Side-chain swaps in a minibinder against TonB

The target is protein TonB from Methylobacterium.

Target sequence: MSSRLLTHGTVLLGLLLVPWPAQARTGVTPAVRNWLSALVTRIDAVDRTDRRGETRGAAGTVVVRVAIAPDGSVRQAEIESSSGSPGLDRRALRAVRGASPFKPPPAELLAETGVADLSVPVQFGP

Starting minibinder sequence: SEELRAELKRLAERYEYYVKNPNSGPSNIVEQAEVRRRFEEVAKAAGYDPKNWKEAREKVRELLAQ

Modelled complex:
Amino acid sequence: MSSRLLTHGTVLLGLLLVPWPAQARTGVTPAVRNWLSALVTRIDAVDRTDRRGETRGAAGTVVVRVAIAPDGSVRQAEIESSSGSPGLDRRALRAVRGASPFKPPPAELLAETGVADLSVPVQFGP
Amino acid sequence: SEELRAELKRLAERYEYYVKNPNSGPSNIVEQAEVRRRFEEVAKAAGYDPKNWKEAREKVRELLAQ
């Protein structure tokens, strides 16, 4: 068990010596990148068609913790980090839940827990 | 232990970086979730077992105030 802890520390130090843009590009596989981009696009599309309008013109960011099952259905969605606005928080949750189901997640995202457990920033405003 | 507390503080700092610099890019969505899960694991090992993420975020804020 001890060798795994040393390996994590060493890898982190090595990443600090690599140019930042390259590290950002190598953090996920193309399949995961494409799937997550489609996820963000779908959430945005659902929010844009929402006619409730309770937070029209408001700005802020809500981080939503979402667990997505292998079939693409949302099993759980909750506020991970509030915008400070209950209205924006509700709007973000509604958009994430309303976007269910997503396309099935790539297997890489399911490996640890059997679901795609994500921290999705939902951004609103100008 | 001091090692676990130091690790929790480093994780809290990294987590708050993502909160303060929101980015819907694929790597950040995955990385923020990994930091959150790691924080939960280390917190349990340190004897702090939050019931939900709201409680965990209070610990993050507490660590950053030090």

Every structure and effect described here is computed by a prediction model rather than measured.

1. With Q32H, predicted binding is stronger than for the starting design. In the binder's second helix, Q32 hydrogen-bonds to target E80 and rests against target S119. Histidine does the same and also packs against E80, while binder P22 gains contact with target P121. The ring probably adds packing surface without giving up the polar interaction. This variant becomes the reference, the design that later swaps are made on and compared with.

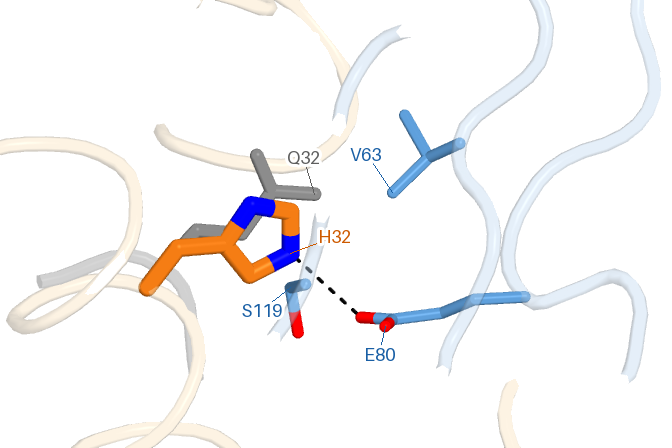
Q32H beside target V63, E80 and S119, with the old side chain in gray, the new one in orange and target residues in blue. The close-ups each come from a single predicted structure, whose polar contacts are dashed; the discussion ignores those that don't recur across predictions.

2. R36H/R37M is predicted to bind far worse than the reference. In the second helix, binder R36 forms salt bridges with target E80 and D117, and binder R37 with target E112 and D117. H36 instead packs against and hydrogen-bonds to target R65, M37 finds no lasting partner, and the binder shifts. Removing positive charge from this acidic patch is the likely cost, though the swaps cannot be judged separately.

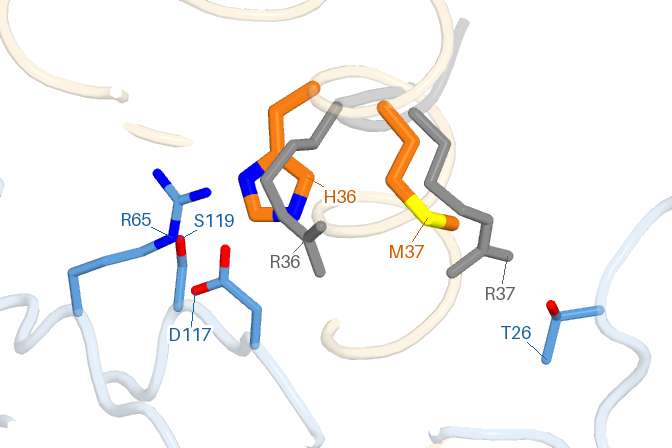
R36H/R37M near target R65, D117 and S119, with the old binder overlaid on the new pose.

3. S24K/H32L gives a poorer predicted binder. Binder S24, in the loop before the second helix, grazes target V40 and P121, whereas lysine makes no stable contact. L32 packs against target V63 and P121 but cannot hydrogen-bond to target E80 as histidine does. That loss may outweigh the new nonpolar contacts, although the lysine could also contribute.

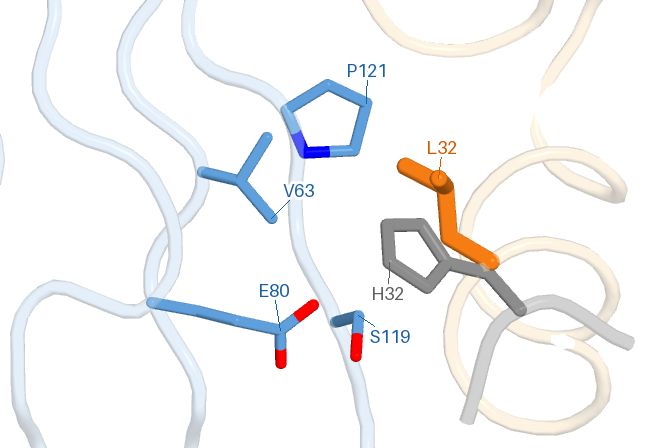
H32L with target V63, E80, S119 and P121.

4. N23W is predicted to be strongly deleterious. This binder loop position only brushes target P121, whether it holds asparagine or tryptophan. The large ring therefore earns no new packing, and neighboring binder P22 loses its own contact with P121. The swap may disturb the loop, but the contacts do little to explain so large an effect.

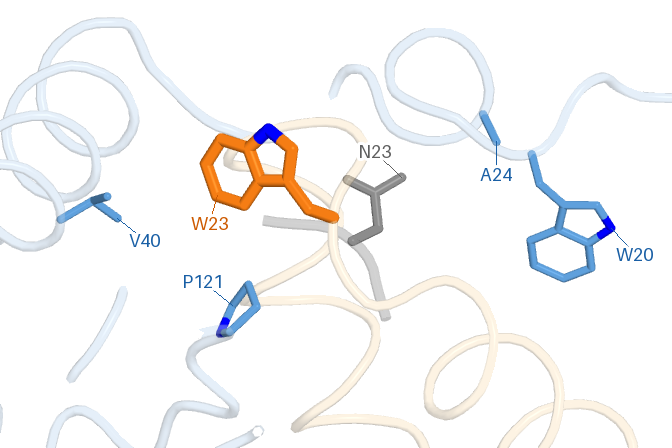
N23W with target W20, A24, V40 and P121.

5. Predicted binding is much weaker with A33L/R36Q. In the second helix, binder A33 sits against target L118, while leucine only skims L118 and several nearby nonpolar residues. Binder Q36 hydrogen-bonds to the target backbone at D117 and S119 but cannot replace the arginine's salt bridges. The binder shifts, and its H32 loses the hydrogen bond to target E80. Added bulk, lost charge or both could be responsible.

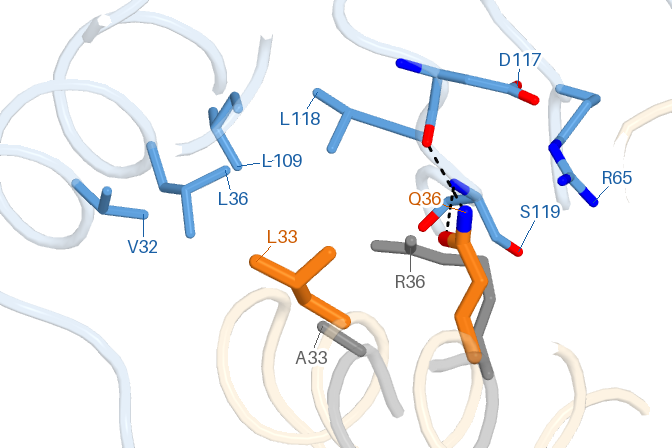
A33L/R36Q near target R65, D117, L118 and S119, with the old binder overlaid on the new pose.

6. The I29Q/A33D variant is a far poorer predicted binder. In the reference, binder I29 and A33 lie a helical turn apart and both touch target L118, with I29 also reaching target P121. The variant cannot be placed reliably on the target, so its contacts are unknown. Plausibly, an amide and a carboxylate cost too much to bury against this nonpolar surface.

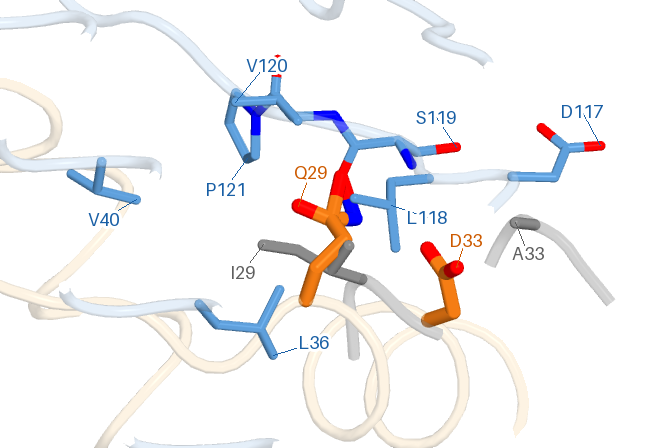
I29Q/A33D with target L36, V40, L118 and P121.

7. I29P/V30L is predicted to bind much worse. Binder P29 packs against target L36, L118 and V120 and makes a main-chain hydrogen bond with target S119. Binder L30 meets target L109 and L118, where valine touched target V28. These contacts come with a shifted pose, in which binder P22 leaves target T61, binder P26 leaves target L36, and binder H32 no longer bonds to target E80. Proline may distort the helix, but the leucine's share is unknown.

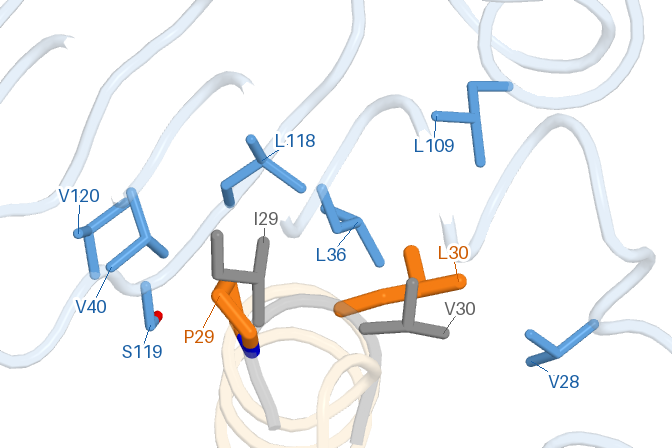
I29P/V30L near target V28, L36, L109, L118 and V120, with the old binder overlaid on the new pose.

8. N23L weakens predicted binding. Like asparagine, leucine at this binder loop position makes only glancing contact with target P121. Farther away, binder R36 stops packing against target E80. The contacts offer no clear cause, but the results with tryptophan and leucine suggest that the loop prefers a small polar residue here to a hydrophobic one with little to pack against.

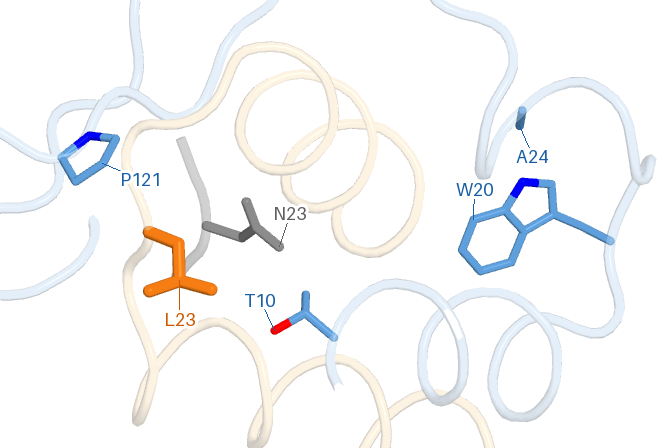
N23L with target T10, W20, A24 and P121.

9. With A45E/A56T, predicted binding is much stronger. Binder position 45, in the second helix, has no lasting target contact before or after, and T56, in the third helix, only brushes target R65 where alanine made no stable contact. Elsewhere, binder V19 gains packing with target E80, binder P22 with target V63, and binder S24 with target P121, although binder R37 loses its salt bridge to target E112. The swaps may act indirectly by adjusting how the helices sit, and neither can be credited alone. Both join H32 in the new reference.

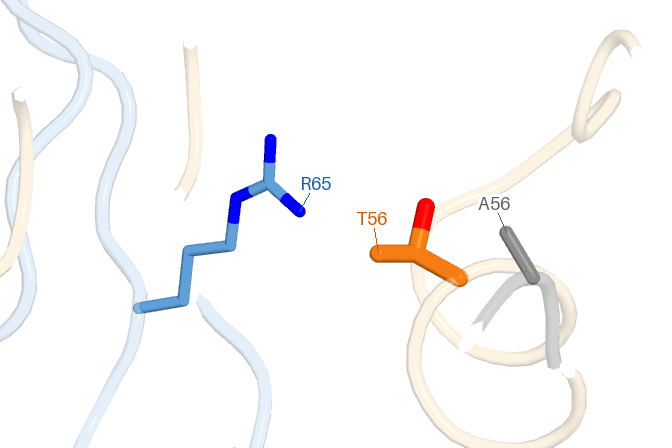
A56T beside target R65, with the old binder overlaid on the new pose.

10. I29V/A33I is predicted to bind far worse than this new reference. Binder I29 lies against target L36, L118 and P121, whereas the shorter valine touches target V40 and P121. Binder I33 spreads beyond alanine's partner, target L118, to L36, V120 and P121, and the binder adopts a different pose. Both swaps keep the face nonpolar, which suggests that its shape matters as well.

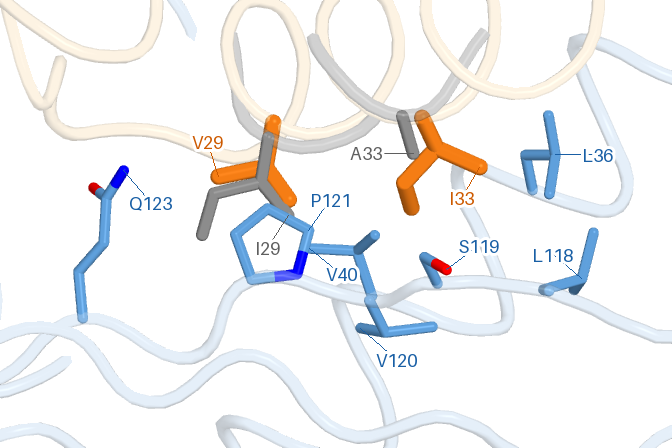
I29V/A33I near target L36, V40, L118, V120 and P121, with the old binder overlaid on the new pose.

11. E40R is predicted to be deleterious. Binder E40, in the second helix, forms a salt bridge with target R65 while lying near the like charge of target D117. Arginine removes both the attraction and the repulsion and makes only marginal contact with target E78. The pose shifts, undoing the packing that binder V19, P22 and S24 gained in step 9. The pairing with R65 appears to be worth more than relief from D117.

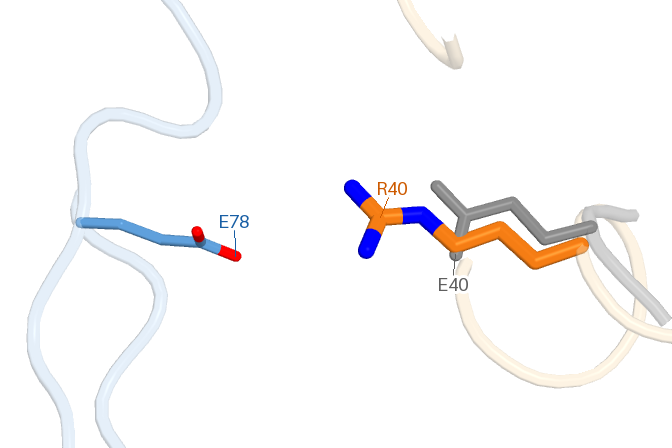
E40R beside target E78, with the old binder overlaid on the new pose.

12. S27A/V30L makes a much poorer predicted binder. Near the start of the second helix, binder S27 hydrogen-bonds to target T26, while alanine lacks the hydroxyl and merely grazes target V28. Binder L30 trades valine's contact with V28 for target L36 and L109. The recently gained packing of binder V19, P22 and S24 is lost again. V30L also features in step 7, but with a companion swap each time, its own effect remains uncertain.

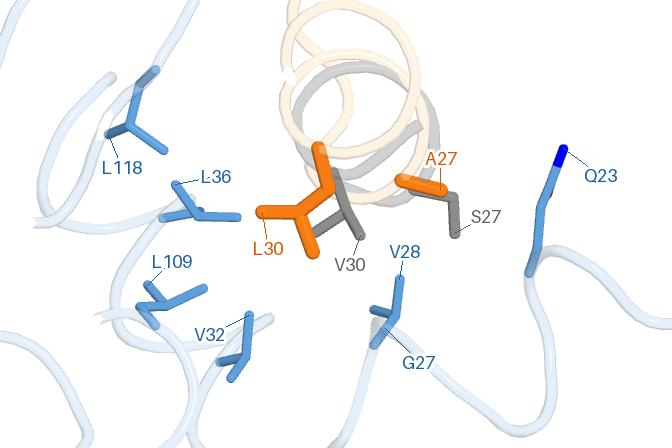
S27A/V30L with target V28, V32, L36 and L109.

13. For R36Y, predicted binding is far weaker. Binder R36 forms salt bridges with target E80 and D117 and hydrogen-bonds to target S119 and the D117 backbone. Tyrosine retains only the packing against target R65. The binder shifts, and its Y15, V19 and H32 lose interactions with E80. This lone swap shows that position 36 matters in itself, probably because arginine's long, charged side chain ties these groups together despite the positive R65 nearby.

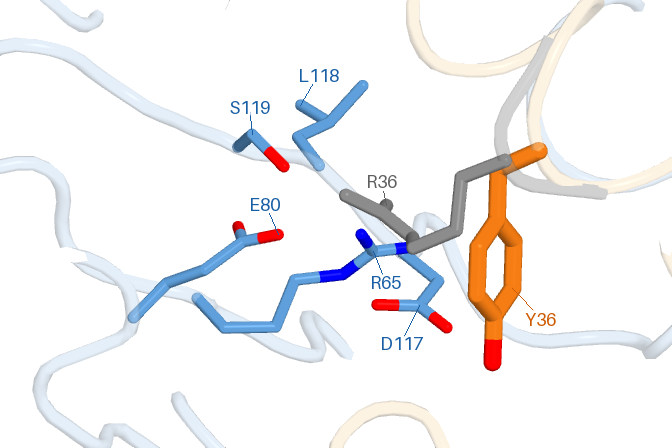
R36Y with target R65, E80, D117 and S119.

14. I29H/R36I is predicted to be highly deleterious. It puts a polar ring where binder I29 meets target L36, L118 and P121, and a nonpolar side chain where binder R36 meets target E80 and D117. No dependable pose emerges, so the new contacts cannot be read. Each swap seems chemically mismatched to its patch, and either could account for the result.

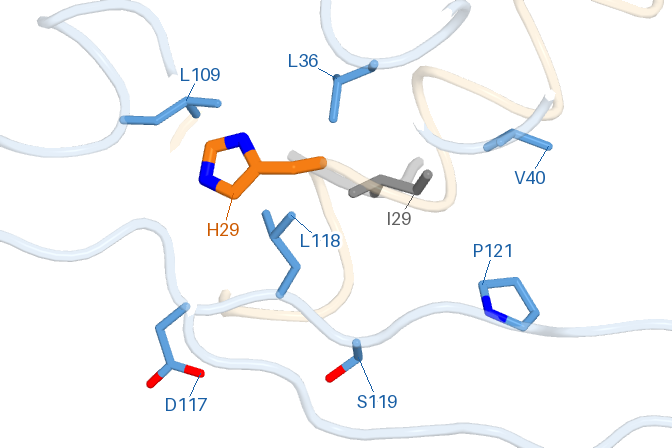
I29H with target L36, V40, L118 and P121.

15. The P26L/K54E variant is predicted to bind much worse. Binder P26 opens the second helix and packs against target R33 and L36, while leucine touches target L36 and S37. In the third helix, binder K54 lightly contacts target E78, whereas glutamate has no steady partner. Binder V19, P22 and S24 also lose packing. Proline may help set the start of the helix, and a negative charge may be unwelcome near E78, but this step cannot separate those ideas.

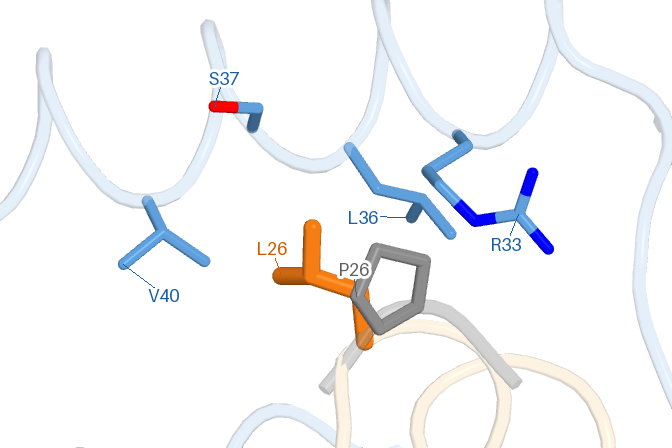
P26L with target R33, L36, S37 and V40.

16. H32F leaves predicted binding far weaker. Binder H32 hydrogen-bonds to target E80 and S119. Phenylalanine still rests against S119 and adds target V63, but its ring has no donor or acceptor, and the packing that binder V19, P22 and S24 gained in step 9 disappears. Glutamine and histidine both bond to E80 while leucine and phenylalanine cannot, so this position seems to need a polar group.

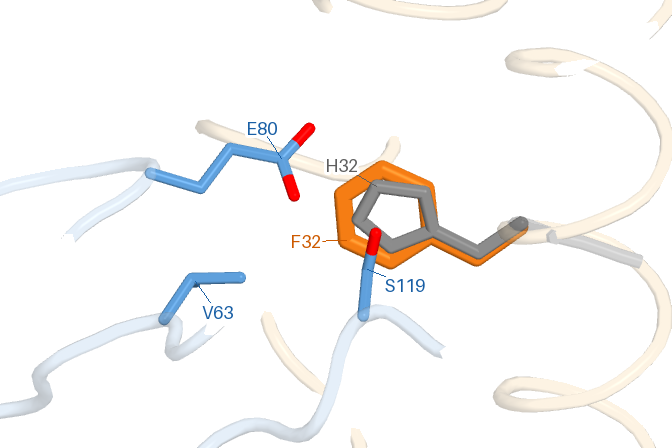
H32F with target V63, E80 and S119.

17. On its own, A33L gives a far poorer predicted binder. Binder A33 fits against target L118, but leucine only skims target L109, D117 and L118. Binder I29 loses L118, and binder Y15 and H32 lose packing and a hydrogen bond, respectively, with target E80. The extra bulk probably holds the helix away from the target, and it may explain some of the loss in step 5.

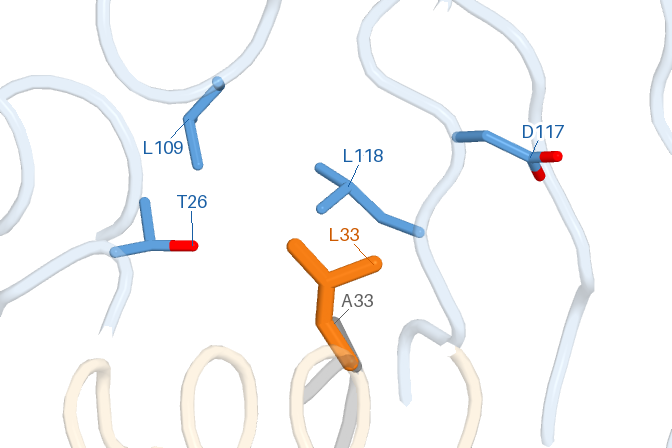
A33L with target T26, L109, D117 and L118.

18. A33F is also predicted to bind much worse. The binder's new ring does pack against target L109 and L118, where alanine meets only L118, but the pose shifts. As with leucine, binder I29 leaves L118, and the same interactions of binder Y15 and H32 with target E80 are lost. Every replacement tried at position 33 is larger than alanine, and the results fit a site with little room to spare.

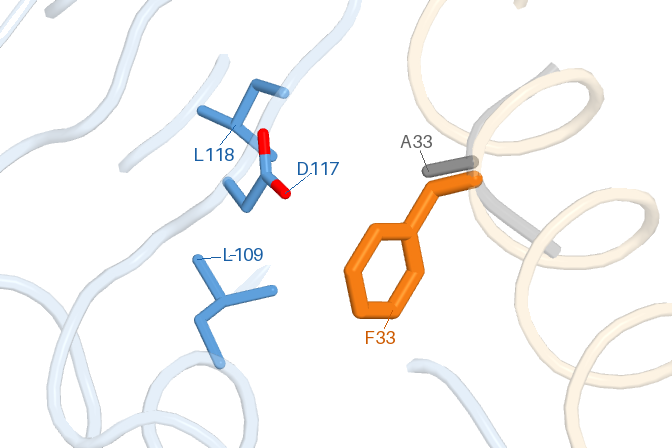
A33F near target L109, D117 and L118, with the old binder overlaid on the new pose.

The best design overall is the reference from step 9, carrying Q32H/A45E/A56T. It is predicted to bind far better than the starting design, and its interface is modelled with confidence.

Final sequence: SEELRAELKRLAERYEYYVKNPNSGPSNIVEHAEVRRRFEEVAKEAGYDPKNWKETREKVRELLAQ

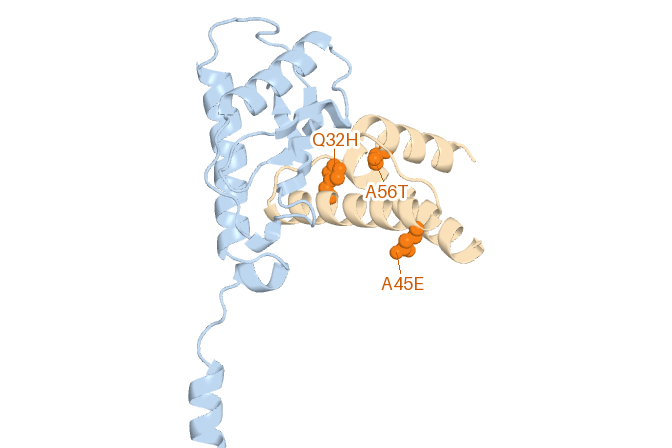
The final complex, with the target in pale blue, the binder in pale orange and the side chains that differ from the start as orange spheres.

Against TonB, the predictions favor a binder helix that meets a nonpolar patch with one stretch and a charged patch with the next. On the nonpolar side, they favor isoleucine at binder position 29, against target L36, L118 and P121, and a small alanine at 33, against L118. Binder P26, S27 and V30 support this face, although they and I29 are only ever changed alongside another residue.

On the charged side, the predictions favor a hydrogen-bonding residue at binder position 32, with histidine ahead of glutamine, facing target E80 and S119. Position 36 suits an arginine bridging target E80 and D117, and position 40 a glutamate paired with target R65. Around this core, binder Y15 and V19 cover E80, the loop residues P22 and S24 rest on target P121, and binder W53 lies across the target strands around R65 and E78. The binder's E45 and T56 are favored as a pair, despite little direct contact.

The changes to avoid, on these predictions, are added bulk at binder position 33, hydrophobic residues at 23 or 32, loss of the arginine at 36 and charge reversal at 40. Polar residues at 29 also look unpromising, on less direct evidence. New nonpolar contacts are a poor guide by themselves, since they often come at the expense of interactions elsewhere in the modelled interface.